Researcher: What makes this site hard to bind? I see a greasy, aromatic patch, basic residues and an acidic one close by, and a polar loop running past them.

Modeller: That mixture is the problem. A binder has to bury oily side chains, pair its charges with opposite ones, and still follow the loop. The target is a bacterial CENP-V/GFA domain-containing protein, and the binder is a nanobody, which reaches it mainly through its three variable loops, CDR1, CDR2 and CDR3. Structures and affinities here are all calculated from models, and no experiment has tested them.

Researcher: Here are the two chains, each numbered sequentially.

Target sequence: MRPRYSGSCLCGSIRFDVTGPFDGFYLCYCKHCQKDSGSAHAASLFIPPSNIFWHCGQELLTTYRLPGSLHQKSFCQQCGSPVPSLDNQHSFLMVPAGCLDTPILQTPDAKIFVSRQVQWSKGIHHLVEFDELPKGKT

Starting binder: EVQLVESGGGLVQPGGSLRLSCTASGMTSFLNLMGWYRQAPGNQRELAATIFGERITNYADSVKGRFTISRDKNTVYLQMNSLKPEDTAVYYCHLADVLSDGGTVEYWGQGTQVTVSS

Modeller: In the starting model, the binder's CDR2 covers the target's Phe46, Ile47 and Phe92, and its Arg55 forms a salt bridge with target Asp23. CDR1 adds Leu31 against Tyr26 and Leu33 against Ser91 and Phe92. CDR3 runs along Ser69, Leu70 and Phe113, close to Lys31, His32 and Arg116. This is the first parent sequence.

Researcher: The first step pairs M34V in CDR1 with I56V in CDR2. How does it do?

Modeller: Predicted affinity is lower, so the parent sequence stays. Residue 34 has no steady contact with the target before or after. Val56 still touches the same residues as Ile56: Asp23, Phe46, Ile47, Pro48 and Phe92. The contact list therefore doesn't explain the drop. Valine's smaller side chain may fill the greasy patch less well, but the two replacements aren't separated here.

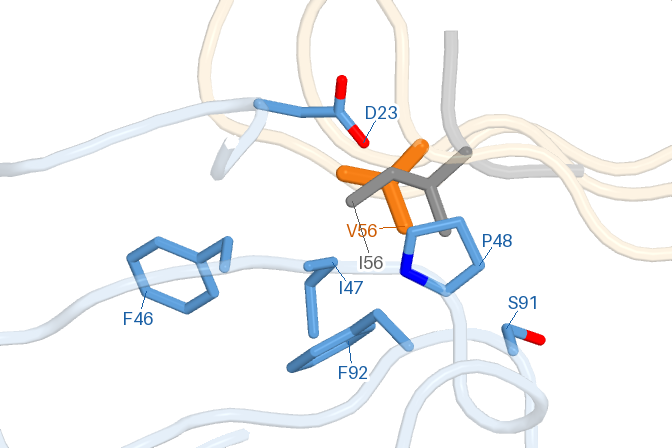
I56V beside target residues Asp23, Phe46, Ile47, Pro48, Ser91 and Phe92, with the old side chain in gray, the new one in orange and the target in blue. Throughout, dashed lines are the polar contacts of just the one model drawn; the text follows the consensus of the predictions, so the two can differ.

Researcher: Next come four replacements together: L33T in CDR1, F52Y and N58S in CDR2, and D101Y in CDR3.

Modeller: Predicted affinity is far lower, and the model finds no dependable way to place the binder. In the parent sequence, Leu33 and Phe52 cover Phe92, Asn58 hydrogen-bonds to the backbone of Gln89, and Asp101 sits near Lys31, His32 and Arg116. The set removes oily surface and a negative charge together, which probably hurts, though no single replacement can be blamed.

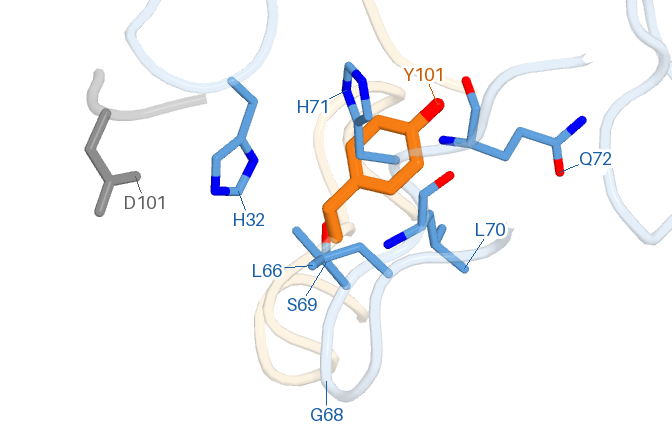
D101Y, with the variant laid onto the earlier design's pose, near target residues His32, Ser69, Leu70 and His71.

Researcher: What does I56V do by itself?

Modeller: Predicted affinity is far lower, and the parent sequence is kept. Ile56 lies at the centre of the CDR2 contact, against Phe46, Ile47, Pro48 and Phe92. With valine there, the model no longer settles on a reliable complex. The likely reason is lost hydrophobic bulk, and this time no second replacement clouds the result.

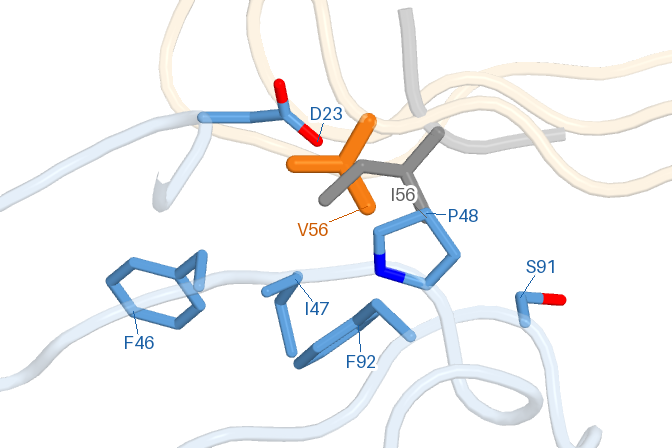
I56V alone, facing target residues Asp23, Phe46, Ile47, Pro48, Ser91 and Phe92.

Researcher: The following step combines T50Q, F52L and T57H in CDR2 with G103H in CDR3.

Modeller: It leaves predicted affinity far lower, again without a trustworthy pose. Thr50 normally hydrogen-bonds to Ser91, and Phe52 covers Phe46 and Phe92. Thr57 and Gly103 make only light contact, with Ser91 and with His32 and Ser69 respectively. Three of the four new side chains are larger than the old ones, so crowding is a plausible cause, but the step can't show which one matters.

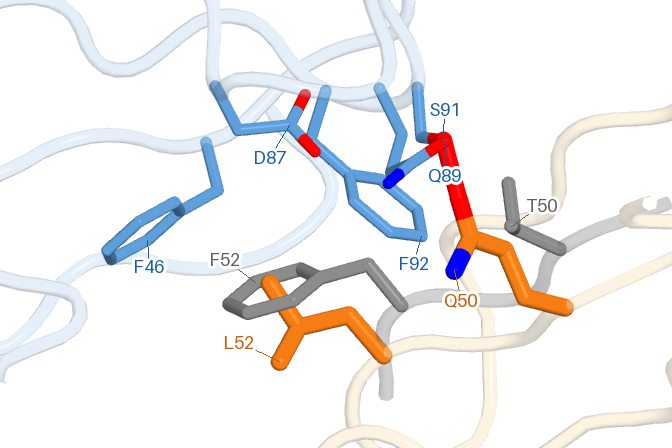
T50Q and F52L near target residues Phe46, Asp87, Gln89, Ser91 and Phe92.

Researcher: D101K reverses a charge in CDR3. What is the result?

Modeller: Predicted affinity is higher, so D101K enters the parent sequence. Asp101 only grazes Lys31, His32 and Arg116, whereas Lys101 lies against Cys30 and His32. The new lysine is also close to Arg116, a like charge that should be unfavourable. Around it, Val98 trades Phe113 for Leu70 and Phe92, Val105 reaches Leu70, and backbone hydrogen bonds from Ser100 and Gly102 disappear. The gain may come from the loop's resettling rather than from the charge itself.

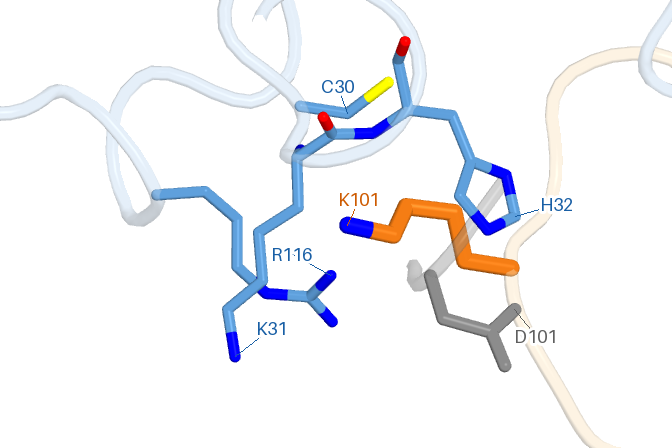
D101K, with the old binder laid onto the new pose, near target residues Cys30, Lys31, His32 and Arg116.

Researcher: With Lys101 in place, T50I and N58L put two oily side chains into CDR2.

Modeller: Predicted affinity is far lower, and the complex can't be placed with any certainty. Thr50 gives a hydrogen bond to Ser91, and Asn58 rests on the same serine. Isoleucine and leucine can't hydrogen-bond through their side chains, so they probably suit this polar spot poorly. The two are tested only as a pair, and both are dropped.

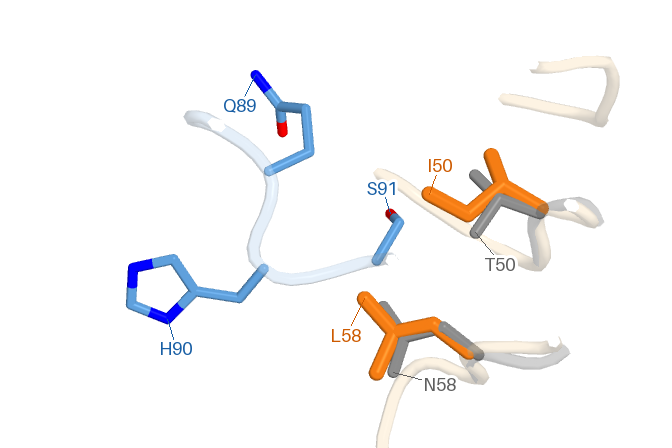
T50I and N58L, with the variant laid onto the earlier design's pose, near target residues Gln89, His90 and Ser91.

Researcher: Now four CDR3 replacements at once: A96G, L99F, G103P and V105P.

Modeller: Predicted affinity is higher, and all four join the parent sequence. Leu99 touches Phe46 alone, while Phe99 spreads over Cys28, Phe46, Ile112 and Phe113. Pro105 keeps Leu70 and adds Ser69, and neighbouring Glu106 now meets Leu70 too. Residue 96 still only brushes Leu70, and residue 103 has no steady contact. The larger aromatic surface at 99 is a likely contributor, but the step doesn't isolate it.

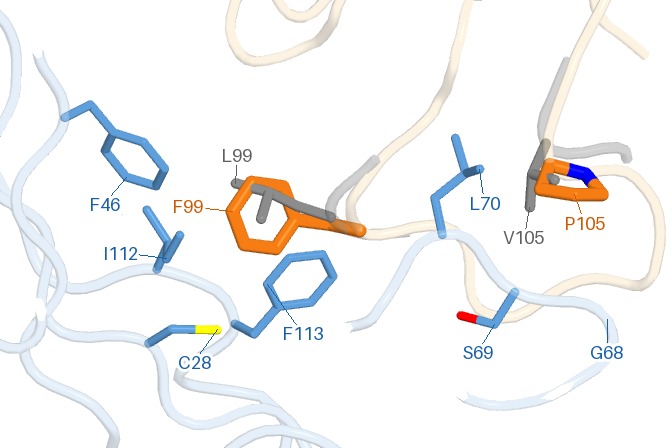
L99F and V105P among target residues Cys28, Phe46, Ser69, Leu70, Ile112 and Phe113.

Researcher: What about R55L in CDR2 together with G96D in CDR3?

Modeller: This step makes predicted affinity far lower, with no dependable arrangement at the interface. Arg55 pairs with Asp23 in a salt bridge, which leucine can't form. Gly96 lies lightly by Leu70, where aspartate brings a charge to an oily neighbour. Losing the salt bridge is a reasonable suspect, but G96D may share the blame. The parent sequence keeps Arg55 and Gly96.

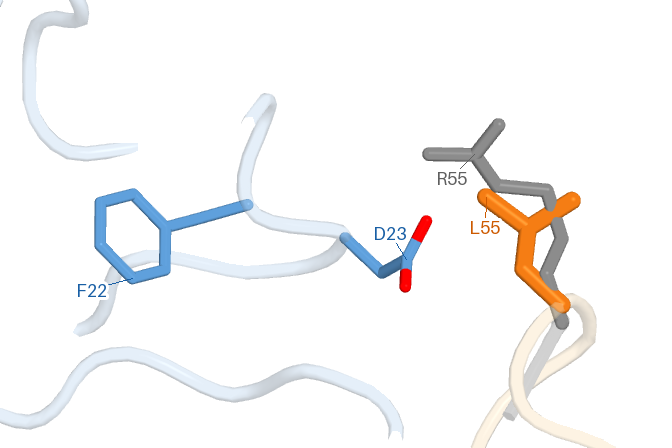
R55L near target residues Phe22 and Asp23.

Researcher: S100T and K101D come next, the second one restoring the original aspartate.

Modeller: Predicted affinity is higher, and both replacements are carried forward. Lys101 touches Cys30 and Phe113. Asp101 now reaches Cys30, Lys31, His32 and Arg116, forms a salt bridge with Arg116, and hydrogen-bonds to the backbone of Lys31. Thr100 adds light contact with Ser69 and Phe113 to that with His32. Opposite charges probably help, and in this reshaped loop the aspartate makes contacts that it lacks in the starting model. How much S100T adds is unknown.

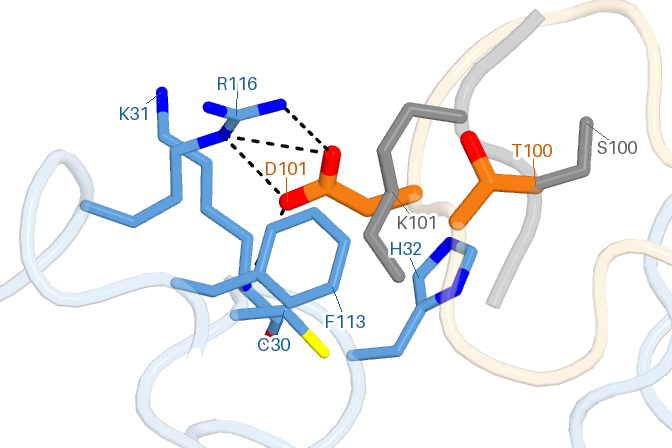
K101D and S100T near target residues Cys30, Lys31, His32, Phe113 and Arg116.

Researcher: How do N32Y in CDR1 and G96S in CDR3 fare?

Modeller: Predicted affinity is far lower, so neither is kept. Residue 32 has no steady contact in either model, and residue 96 only skims Leu70 in both. The changes appear elsewhere: Asp101 loses its hydrogen bond to the backbone of Lys31, and Pro105 leaves Ser69 and Leu70. Asn58 gains a hydrogen bond to the backbone of His90, and Thr104 gains a backbone one with Gly68. These don't make up for the loss, and the contacts don't say which replacement causes it.

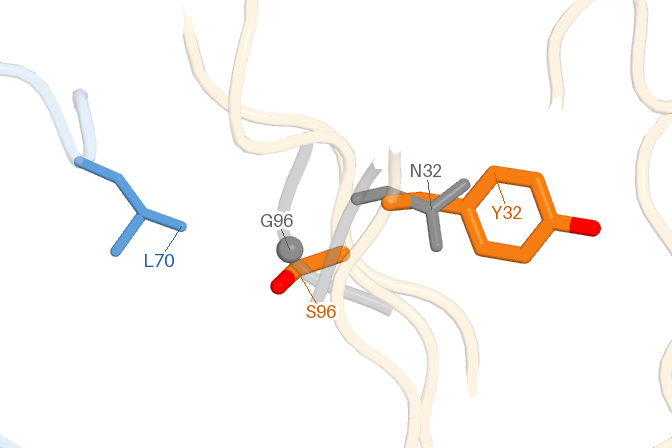
G96S and N32Y, drawn with target residue Leu70.

Researcher: Another step of four: L31P in CDR1, F52L in CDR2, and D97F and T100L in CDR3.

Modeller: The outcome is a far lower predicted affinity. Pro31 no longer touches Tyr26, and Pro105 loses Leu70. Leu52 still covers Phe46 and Phe92, residue 97 stays at the edge of Leu70, and the backbone of Leu100 hydrogen-bonds to His32. The lost oily contacts at Tyr26 and Leu70 probably contribute, but the step can't rank its four replacements. The parent sequence is unchanged.

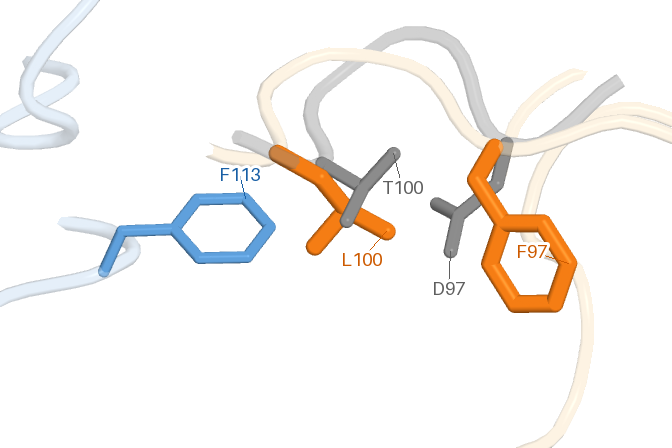
T100L and D97F near target residue Phe113.

Researcher: F52M in CDR2 is paired with E106S at the end of CDR3. What then?

Modeller: Predicted affinity is far lower. Met52 holds on to both Phe46 and Phe92, so the visible damage is in CDR3. Ser106 loses the contact that Glu106 makes with Leu70, and Pro105 comes away from Leu70 as well. Serine's short side chain probably can't cover the leucine as glutamate's longer one does. The pair alone doesn't prove that E106S is responsible, and both are dropped.

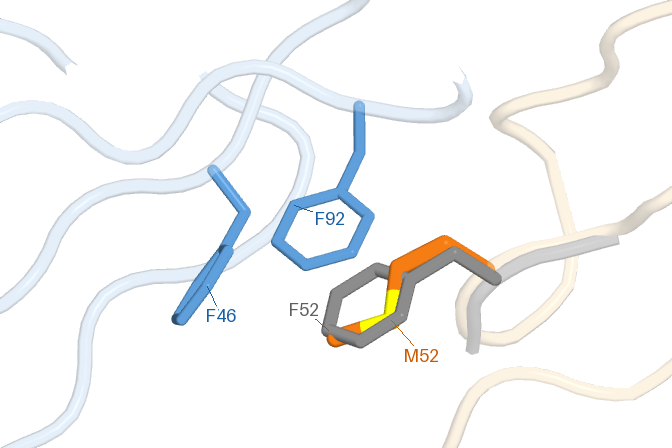
F52M, from the pair with E106S, near target residues Phe46 and Phe92.

Researcher: And F52M alone?

Modeller: Predicted affinity is about the same, so the parent sequence keeps Phe52. Met52 again covers Phe46 and Phe92, perhaps because it is also long and hydrophobic. Leu31 gains Phe46, while Phe99 exchanges Phe46 for Met94. Set beside the previous step, this result points to E106S as the source of that large loss, at least when Met52 is present.

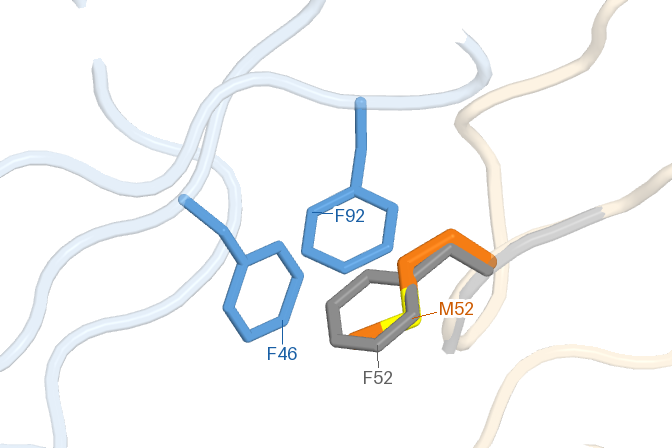
F52M as a single replacement, near target residues Phe46 and Phe92.

Researcher: V98Y puts a large aromatic residue in CDR3. Does it matter?

Modeller: Predicted affinity barely moves, and Val98 stays. Valine touches only Phe92. Tyrosine keeps that contact, adds Leu70 and Asp87, and hydrogen-bonds to Asp87 and Asn88. On contacts alone one would expect a gain, and the model doesn't show why none appears. A possible reason is that burying tyrosine's polar group costs about as much as the new bonds return.

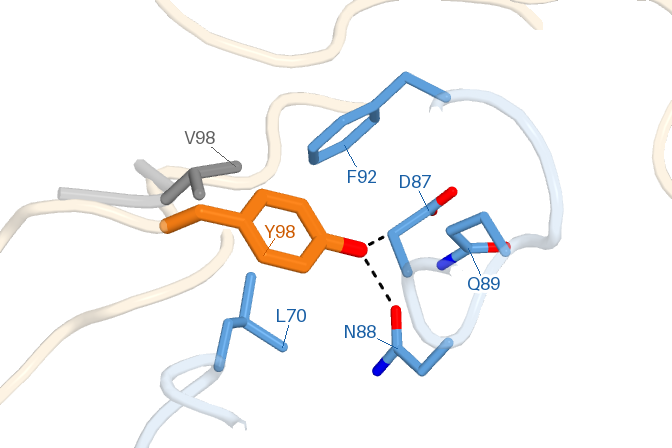
V98Y near target residues Leu70, Asp87, Asn88, Gln89 and Phe92.

Researcher: Next, four in CDR3: G96A, T100S, T104P and P105V.

Modeller: Predicted affinity is far lower, and none is adopted. Val105 has only slight contact with Leu70, where Pro105 covers both Ser69 and Leu70. Ser100 loses its touch on Phe113. Pro104 does gain Gly68 and Ser69, and Asn58 gains a hydrogen bond to the backbone of His90. Weaker cover over Leu70 is a likely part of the problem, but four replacements arrive together.

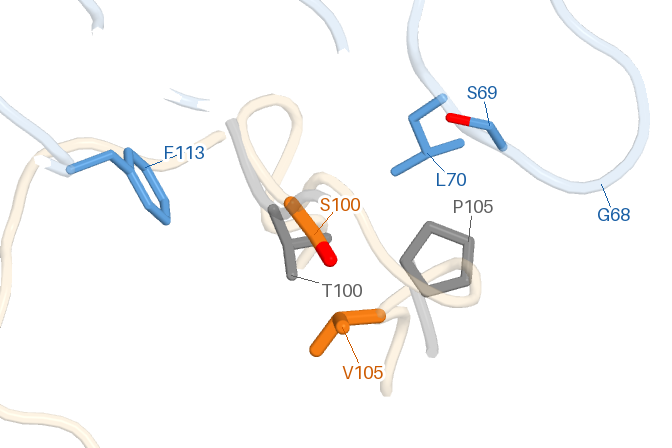
T100S and P105V near target residues Gly68, Ser69, Leu70 and Phe113.

Researcher: What do R55N in CDR2 and F99W in CDR3 do?

Modeller: They make predicted affinity lower, so Arg55 and Phe99 remain. Asn55 still hydrogen-bonds to Asp23, but the salt bridge is gone. Trp99 keeps Phe46 and Phe113 and loses Ile112, and Asp101 drops its hydrogen bond to the backbone of Lys31. Asparagine has no charge to offer Asp23, which probably weakens that corner. The share due to F99W is unresolved.

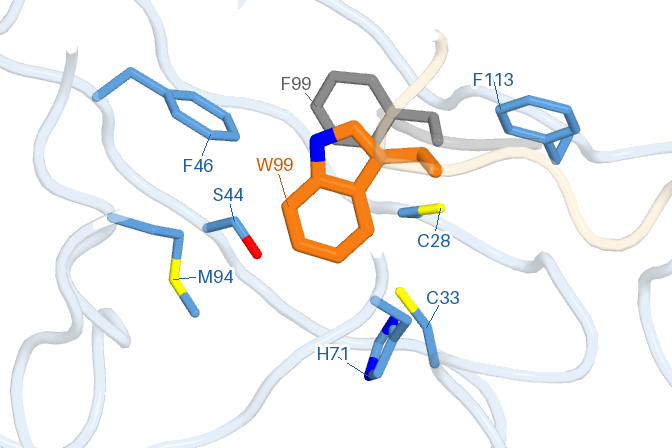
F99W near target residues Cys28, Phe46, His71, Met94 and Phe113.

Researcher: This step has N58L in CDR2 with G96A, F99P and D101L in CDR3.

Modeller: Predicted affinity is far lower, and the binder shifts on the target. Leu101 turns to Cys28 and Phe46, abandoning the salt bridge with Arg116 and the bond to Lys31's backbone. Pro99 touches Phe92 instead of Phe46, Ile112 and Phe113. Leu58 still rests on Ser91. Losing a charge and an aromatic ring together probably matters, though the separate effects can't be read. The parent sequence is retained.

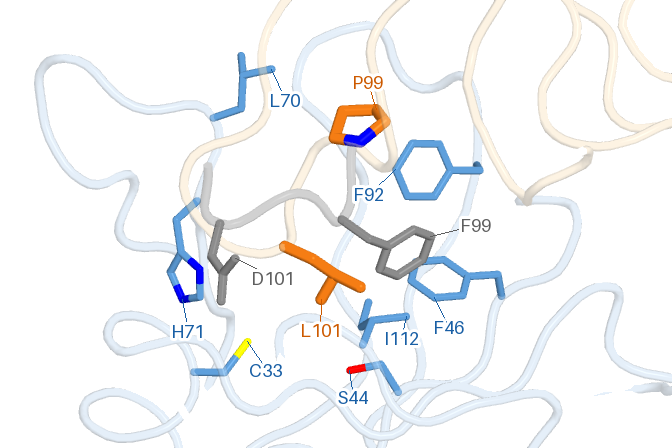
D101L and F99P, with the old binder laid onto the new pose, near target residues Phe46, Leu70, Phe92 and Ile112.

Researcher: How does I56M in CDR2 compare?

Modeller: Predicted affinity is essentially unchanged, and Ile56 stays. Met56 touches the same five residues: Asp23, Phe46, Ile47, Pro48 and Phe92. Elsewhere, Asn58 moves from Ser91 to His90, Phe99 gains Cys28, and Pro105 loses Leu70. Methionine probably has enough hydrophobic bulk to stand in for isoleucine, unlike the smaller valine.

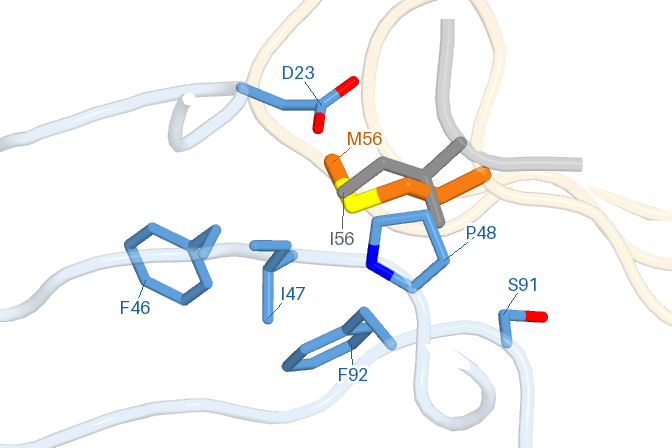
I56M near target residues Asp23, Phe46, Ile47, Pro48, Ser91 and Phe92.

Researcher: Which design comes out best overall?

Modeller: The parent sequence set by S100T and K101D. Its predicted affinity is far higher than the starting binder's. It differs from the start by A96G, L99F, S100T, G103P and V105P, all in CDR3, while residue 101 is aspartate again.

Best design: EVQLVESGGGLVQPGGSLRLSCTASGMTSFLNLMGWYRQAPGNQRELAATIFGERITNYADSVKGRFTISRDKNTVYLQMNSLKPEDTAVYYCHLGDVFTDGPTPEYWGQGTQVTVSS

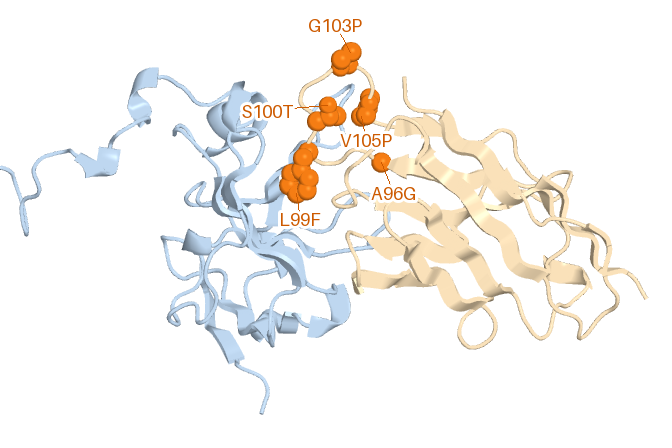
The whole complex, with the target in pale blue, the binder in pale orange and the side chains that differ from the start as orange spheres.

Researcher: So what does this target want from a binder?

Modeller: The predictions favor a bulky, flexible or branched hydrophobic residue at 56, against Phe46, Ile47, Pro48 and Phe92. Isoleucine and methionine serve about equally, and valine is the one to avoid. At 52, phenylalanine and methionine are equivalent. Leucine and tyrosine appear there only in failing combinations, so their own effects stay open.

At 99, phenylalanine is the favored choice, against Phe46, Ile112 and Phe113. Tryptophan and proline do worse, but always with other replacements. Leu70 seems to want cover from Pro105 and Glu106. The case for glutamate is the firmer one, because E106S separates the two F52M steps.

For charge, the predictions favor Arg55 facing Asp23, and Asp101 facing Arg116 and Lys31. Asparagine or leucine at 55 accompanies a loss, though never alone. Residue 101 depends on its surroundings: lysine beats aspartate in the starting loop, while aspartate, arriving with S100T, does better in the reshaped one.

Near Ser91, keeping the polar Thr50 and Asn58 is the safer course, since every step that changes either one fails, always in company. Glycine at 96 is likewise best left alone, on the same mixed evidence. Finally, more contacts don't guarantee a gain, as V98Y shows.